The target is a protein involved in plasmid replication-relaxation from Bacillaceae, possibly a single domain of it.

Target sequence: MEEYLNVYKDGENIYYLNSKGREAVNCLKVRKKTTTIEHYLMRNYLYITLGCPANWRNEIQIINGKDKDKIICRTDALIDNSGAYTIIEVDNEQKMNENIKKIDRYRELIKRKAFGRFASVPKFIWITKTEYRRNELLKASEGLNVTVYLLSDFKNRGK

Starting nanobody, numbered sequentially along the chain: QVQLQESGGGLVQAGGSLRLSCAASERLSSILSVGWFRQGPGKEREFAAAISLLIGNTYYADSVKGRFTISRDNDKNTVYLQMNSLKPDDTAVYYCAARVTLGPFIPGRPSSYDYWGQGTQVTVSS

A model of the two together, with the target as the first chain:
């Protein structure tokens, strides 16, 4: 995948799809790609700052329960450190109520011990775009082990 | 501004154990990673071990894998290096280092770390 990314520098490193990445994704989606590209760039900032961990897996779906009790959460990424999970979430332009519903699903998964009977409660790392959105995510995540970064935190740390 | 203080060094016979401590002036929750480096007599400083405090991942140099264990105690703002089966070649000044800056992280690279302790001497006799 590194062959599909370029680094753009305007006072900071910004990673984006190069021409090979755009060809792989289909030309018809170029305008929608701007939003999709930013989502993947935000996730990639976390991946890189965490040391490109070998135990990082993208887009893991967590399923628990049956029928009307069934809960499905798709993570943006999951880090599995021998049952100590870290869940990565990217909030680019999602409606905040959808983020809040997702957090509520995570709370229920924790209550059900869906991450394992002996596993620690997972840690959550979010990246978002504005201070307002960070504050909303923190409010919704009260009591959870959560860190929320702003995209600008990475842009302003080039030194 | 993070100040780091190493302790727990000393003289130990080959085959013995020591536990080094790295006490931080800030809460560990404000630190992204902690690394241990060492510099033996007449040698370049080399990587020994690191822990990502965000995700719990640990990293070890090949020369210490299976013998050294890095861990943390959040309540004491301290990271530990448990050193077992010590060899004379482990003789060095051991430095802890803290990373607080977001950006690319390479655990074994000294430039990934922002703050350094003053070191503690470990001497392993035959």
């Amino acid at each position: 995948m590194e062959e599909y990314l370029n680094v753009y520098k305007d006072g900071e490193n910004i990673y984006y799809l190069n021409s090979k990445g755009r060809e792989a994704v289909n030309c018809l989606k170029v305008r929608k790609k701007t939003t999709t590209i930013e989502h993947y760039l935000m996730r990639n900032y976390l991946y890189i700052t965490l040391g490109c961990p070998a135990n990082w897996r993208n887009e893991i779906q967590i399923i628990n329960g049956k029928d009307k009790d069934k809960i499905i959460c798709r993570t943006d990424a999951l880090i599995d450190n021998s049952g100590a999970y870290t869940i990565i979430e990217v909030d680019n332009e999602q409606k905040m109520n959808e983020n809040i519903k997702k957090i509520d699903r995570y709370r229920e998964l924790i209550k059900r011990k869906a991450f394992g009977r002996f596993a620690s409660v997972p840690k959550f790392i979010w990246i978002t775009k504005t201070e307002y959105r960070r504050n909303e995510l923190l409010k919704a995540s009260e009591g959870l082990n959560v860190t929320v970064y702003l995209l600008s935190d990475f842009k302003n740390r080039g030194k | 501004q993070v100040q780091l203080q190493e302790s727990g060094g000393g003289l130990v016979q080959a085959g013995g154990s020591l536990r080094l401590s790295c006490a931080a002036s800030e809460r560990l929750s404000s630190i992204l990673s902690v690394g241990w480096f060492r510099q033996g007599p007449g040698k370049e400083r080399e990587f020994a071990a690191a822990i990502s405090l965000l995700i719990g991942n640990t990293y070890y140099a090949d020369s210490v894998k299976g013998r050294f264990t890095i861990s943390r105690d959040n309540d004491k703002n301290t990271v530990y290096l448990q050193m077992n089966s010590l060899k004379p070649d482990d003789t060095a000044v051991y430095y802890c280092a803290a990373r607080v800056t977001l950006g690319p992280f390479i655990p074994g690279r000294p430039s990934s770390y922002d703050y350094w302790g003053q070191g503690t001497q470990v001497t392993v006799s035959s």

All structures and binding outcomes described here are computational predictions, and none has been measured.

Due to L32Y, the first trial's change, the predicted interaction is undermined. In CDR1 of the binder, L32 only grazes the target's Y149, whereas tyrosine packs against it. The contacts do not explain why this added packing is unfavorable, and the starting design remains the incumbent, the best design so far.

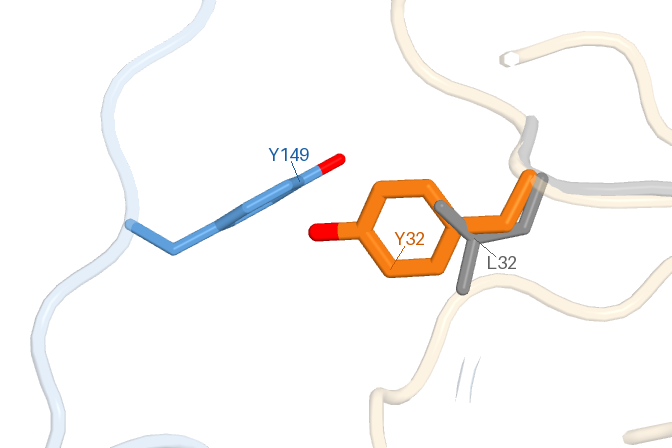
L32Y beside target Y149, with the old side chain in gray, the new one in orange and target residues in blue. Throughout, dashed lines are the polar contacts of just the one model drawn; some don't hold up in repeat predictions, and the text doesn't count them.

The R99S change, in CDR3, seems to hurt predicted binding. The binder's arginine hydrogen-bonds to T49 in a target helix, including its backbone. Serine bonds to the target's R157 instead, and the binder's D114 gains a salt bridge with that same residue. The short side chain presumably cannot reach T49, and the new polar contacts do not appear to compensate.

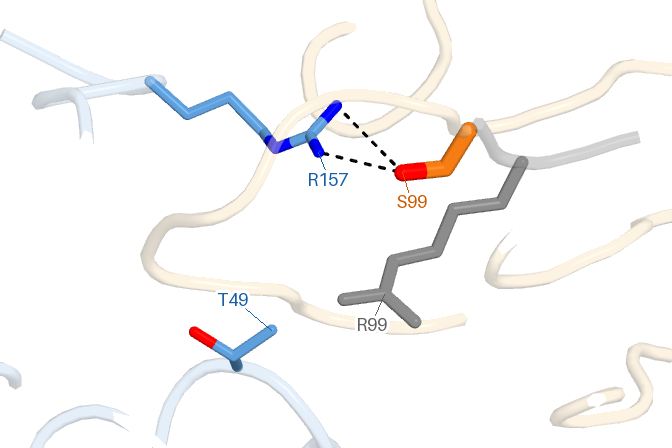
R99S with target residues T49 and R157.

Against the target, the F105T variant is predicted to perform far worse than the incumbent. F105, in the binder's CDR3, lies against the target's G51 and forms a main-chain hydrogen bond with its I48. With threonine, no reliable binding pose emerges. Glycine leaves the target backbone exposed, and a small, branched residue is probably a poor substitute for a flat ring over such a surface.

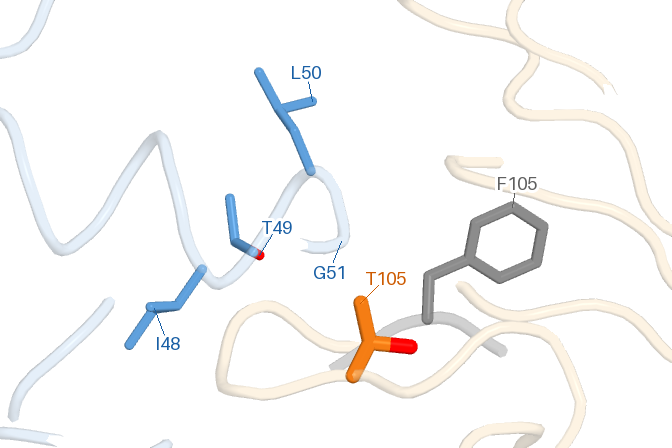
F105T with target residues I48, T49, L50 and G51.

Due to R99T, the modelled interaction is weakened. Like serine, threonine trades the hydrogen bonds to target T49 for one to R157. Nearby, the binder's L102 gains packing on T49 and a main-chain bond with target K155, while the backbone of its P104 bonds to R157. That the design still falls behind suggests that direct contact between position 99 and T49 is worth more than these additions.

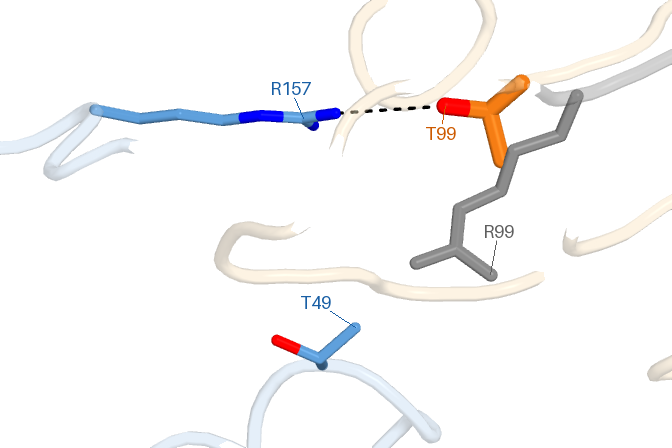
R99T with target residues T49 and R157.

The F105W change seems to help predicted binding, and it is carried forward. Tryptophan preserves the main-chain bond to target I48 and the packing on G51, and it also reaches L50. The binder's T101 loses its packing on target R157, evidently at a tolerable cost. The broader ring probably buries more nonpolar surface where the target helix ends.

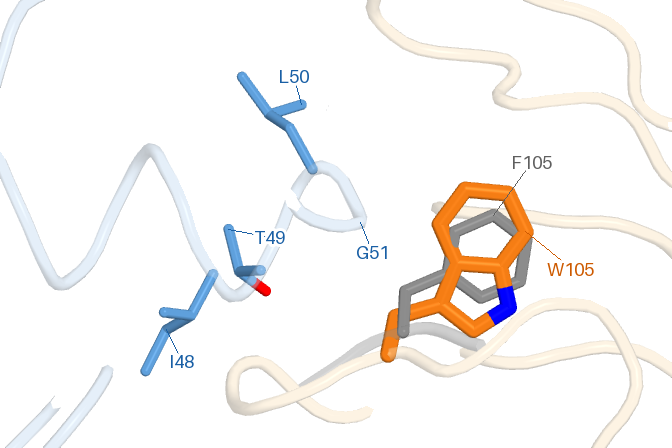
F105W with target residues I48, T49, L50 and G51.

Against the target, the R99H variant is predicted to perform better than the incumbent, so the design now carries F105W+R99H. Histidine packs against target T49 where arginine hydrogen-bonded to it, and the binder's L54 gains contact with target I125. A compact ring may maintain the T49 contact that serine and threonine give up, while being less costly to immobilize than arginine. Those two were tested alongside F105, however, so the comparison is imperfect.

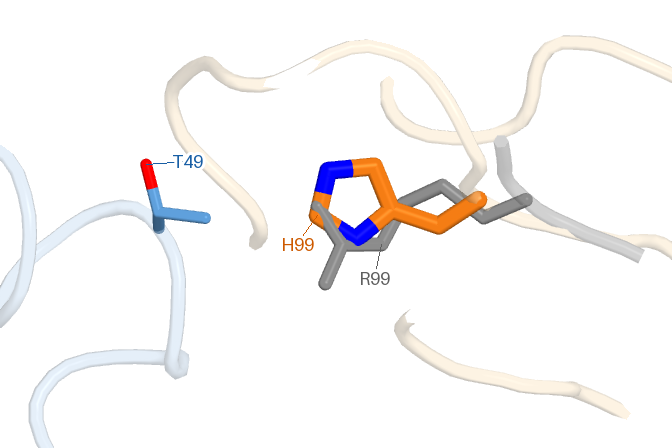
R99H with target residue T49.

Due to L102N, the predicted interaction is severely undermined. In the incumbent, this CDR3 leucine packs against the target's Y149, D153 and F154, and its backbone pairs with that of K155. The asparagine variant yields no trustworthy pose. Since the two side chains are similar in size, the likely difficulty is placing a polar amide against a largely aromatic patch.

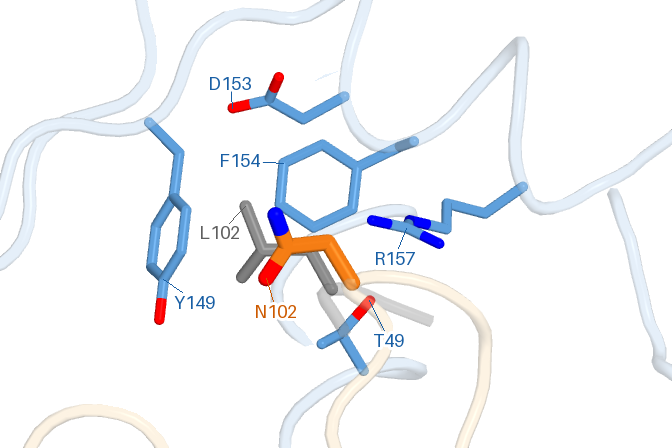
L102N with target residues T49, Y149, D153, F154 and R157.

The L102W change seems to hurt modelled binding. The binder shifts its pose, with tryptophan packing on the target's Y45, L46 and T49 as well as Y149 and F154. The D153 contact and the main-chain bond to K155 disappear, and the binder's I55 and T101 leave target T86 and K155, respectively. The large ring apparently finds nonpolar surface only by displacing the rest of the interface.

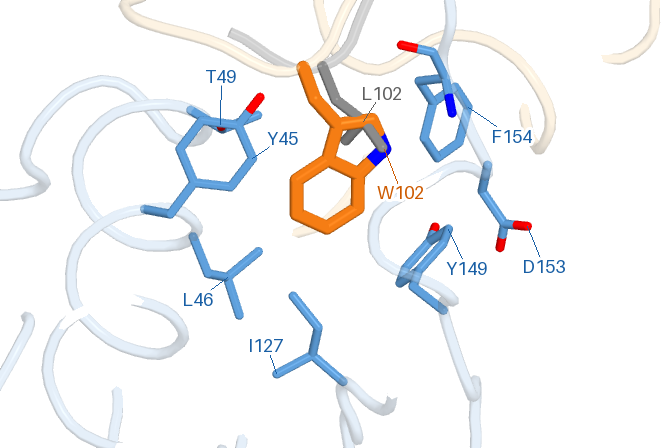
L102W, with the old binder laid onto the new pose, near target residues including Y45, L46, T49, Y149 and F154.

Against the target, the N57I variant is expected to perform worse than the incumbent. The binder's N57, in CDR2, hydrogen-bonds to N55 in a target loop. Isoleucine cannot form that bond and rests against the target's N81 instead. With asparagines as its neighbors, this position probably gains more from a polar partner than from hydrophobic packing.

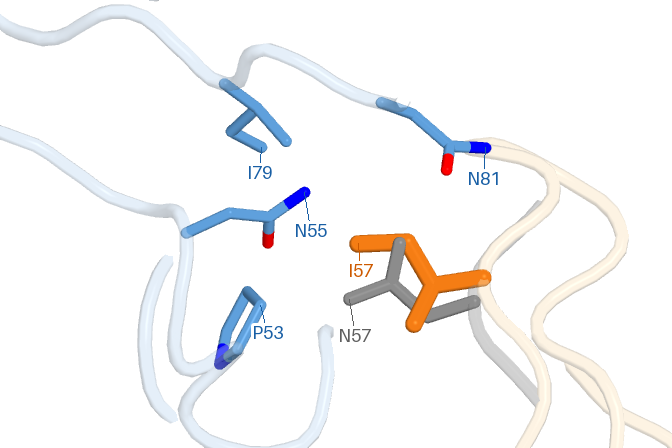
N57I with target residues P53, N55, I79 and N81.

Due to W105F, which restores the original residue in the presence of H99, the computed interaction is weakened. Phenylalanine retains the main-chain bond to target I48 but packs on T49 in place of L50 and G51, and the binder's H99 loses its own T49 contact. Tryptophan may therefore both cover more of the target and help keep the histidine seated.

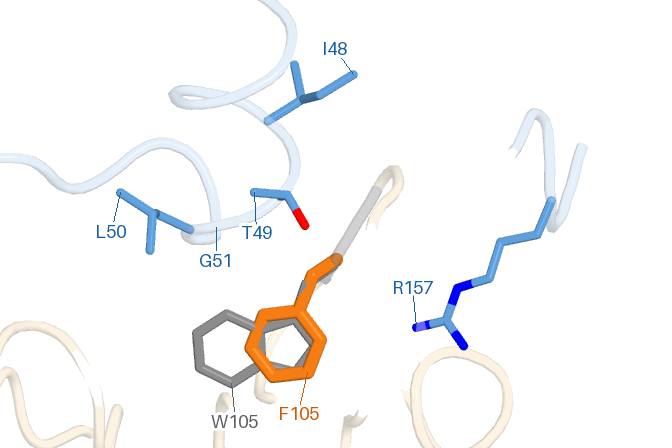
W105F with target residues I48, T49, L50, G51 and R157.

The L54F change, in CDR2, seems to hurt predicted binding badly. The incumbent's leucine packs against the target's L50, I125 and Y149. Phenylalanine keeps only I125 among these, although its backbone gains a hydrogen bond to target K123. The neighboring binder residue I55 also loses L50, which suggests that the ring is too bulky and pushes the loop off that residue.

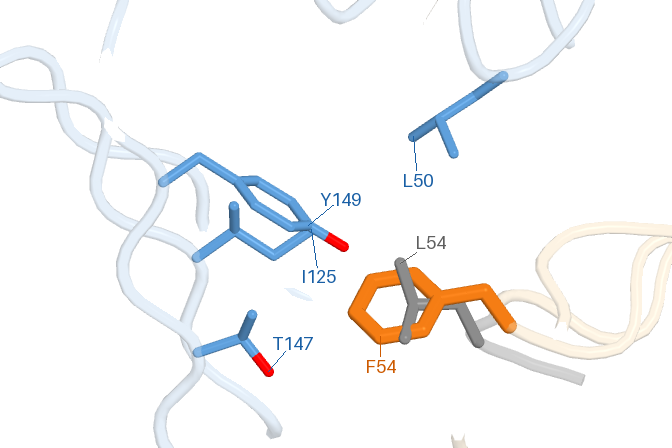
L54F with target residues L50, I125, T147 and Y149.

Against the target, the L102H variant is predicted to perform far worse than the incumbent. Histidine still packs on target Y149, D153 and F154, but its backbone bonds to T49 and no longer to K155. The binder's I55 and T101 again lose target T86 and K155. A polar, planar ring can evidently touch the same residues as leucine, probably without fitting among them as well.

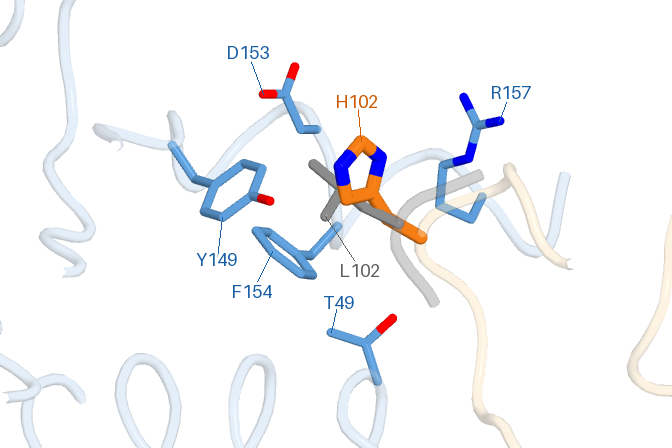
L102H with target residues T49, Y149, D153, F154 and R157.

Due to L102Y, the modelled interaction is greatly weakened. Tyrosine also retains the packing on target Y149, D153 and F154 while losing the main-chain bond to K155. Elsewhere in CDR3, H99 parts from target T49 and T101 from K155. All three rings tried here disturb other contacts, and asparagine fares poorly too, so the site appears to require both modest size and nonpolar character.

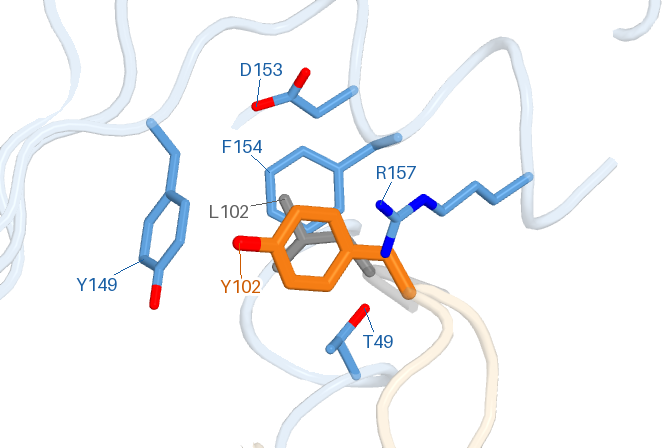
L102Y with target residues T49, Y149, D153, F154 and R157.

The L54G change seems to hurt predicted binding severely. Without a side chain, the position gives up its packing on target L50, I125 and Y149 and only brushes K123. The likely result is an uncovered hydrophobic patch, perhaps compounded by a more flexible CDR2.

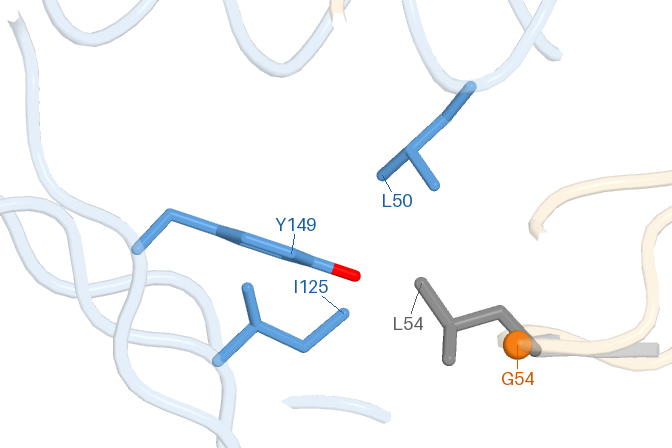
L54G with target residues L50, I125 and Y149.

Against the target, the L54V variant is predicted to perform better than the incumbent, and it joins F105W+R99H. Valine gives up target I125 and Y149 but stays on L50, and its backbone hydrogen-bonds to K123. Phenylalanine also makes that bond, so the bond alone cannot account for the gain. More plausibly, valine is small enough to allow it while preserving the L50 contact that phenylalanine and glycine both lose.

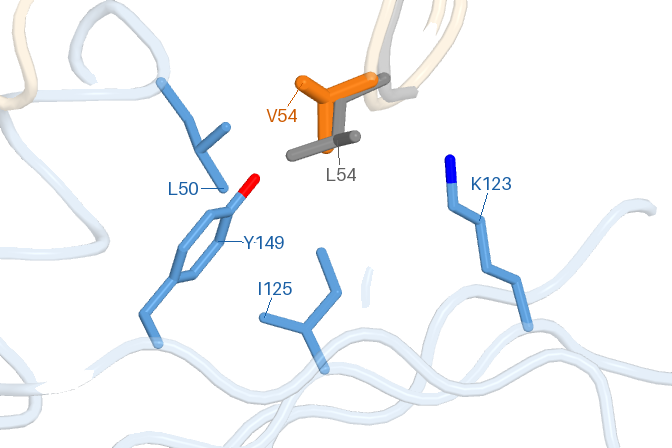
L54V with target residues L50, K123, I125 and Y149.

Due to N57S, the predicted interaction is undermined. Serine loses the hydrogen bond to target N55 and makes no persistent contact in its place, while the backbone of the binder's I55 loses its bond to target N81. A salt bridge between binder D114 and target R157 appears, as it does with R99S, again without a net benefit. Together with N57I, this suggests that the position needs asparagine's reach as well as its polarity.

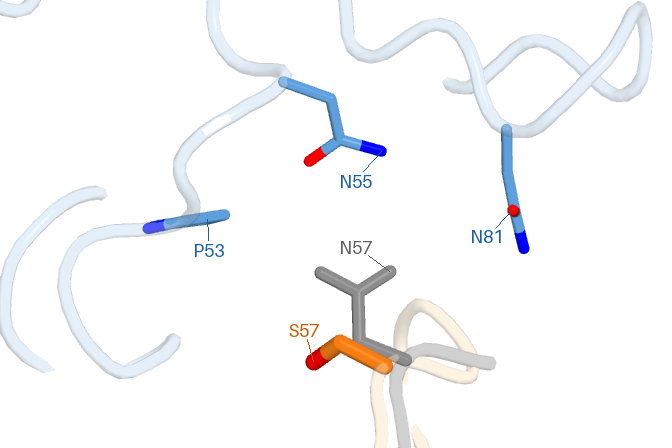
N57S with target residues P53, N55 and N81.

The W105F change, now made alongside V54, again seems to hurt modelled binding. Phenylalanine keeps the main-chain bond to target I48 and packs on T49 and G51, but it misses L50, and the binder's H99 once more loses T49. The preference for tryptophan thus holds in each background tested, probably because only the larger ring extends to L50.

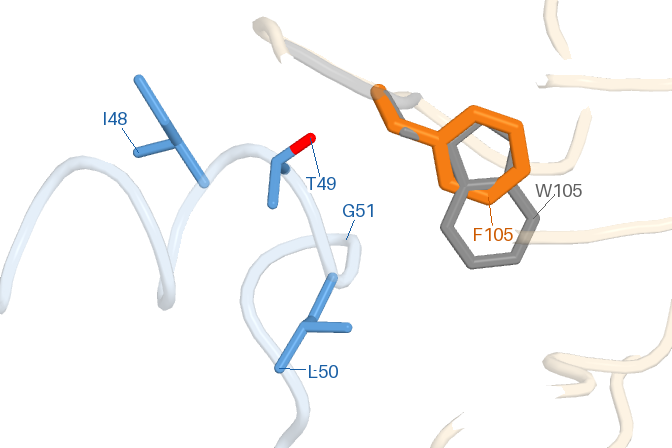
W105F with target residues I48, T49, L50 and G51.

The best design overall carries L54V+R99H+F105W. It is predicted to bind far better than the starting nanobody, and its interface is modelled with confidence.

Final sequence: QVQLQESGGGLVQAGGSLRLSCAASERLSSILSVGWFRQGPGKEREFAAAISLVIGNTYYADSVKGRFTISRDNDKNTVYLQMNSLKPDDTAVYYCAAHVTLGPWIPGRPSSYDYWGQGTQVTVSS

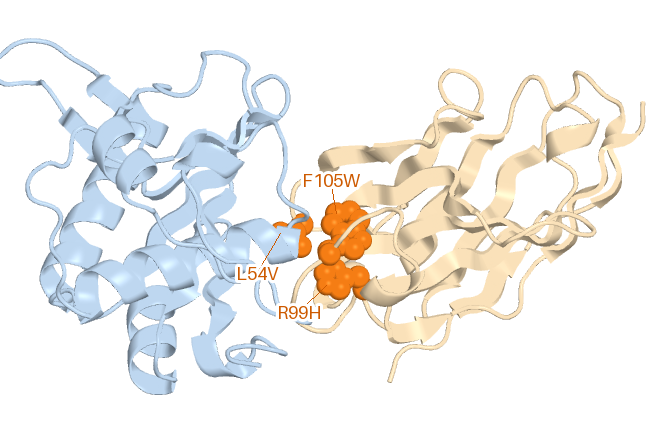
The whole final complex, with the target in pale blue, the binder in pale orange and the side chains that differ from the start as orange spheres.

The predictions favor a binder that closes around the target's I48 to G51 segment with both CDR2 and CDR3. In CDR3, they favor a broad aromatic at 105, with tryptophan covering target L50 and G51 and pairing its backbone with I48. Position 99 does best with a side chain that stays on target T49, histidine being the best tried. Position 102 prefers leucine, a medium-sized aliphatic residue that fits against target Y149, D153 and F154 while its backbone bonds to K155. The binder's T101, G103 and P104, which were not varied, add contacts with target K155, T49 and I48, respectively.

In CDR2, the predictions favor a compact hydrophobic residue at 54, with valine touching target L50 and bonding through its backbone to K123, and an asparagine at 57 to pair with target N55. Between them, the unvaried I55 packs on target L50, P53 and I79, and its backbone bonds to N81.

The predictions argue against rings or a polar amide at 102, phenylalanine or glycine at 54, threonine at 105, short hydroxyl side chains at 57 or 99, isoleucine at 57 and tyrosine at 32. New polar contacts with target R157 appear only in variants that fall behind, and extra contacts generally bring no predicted benefit when they come at the expense of those with target T49, L50 or K155.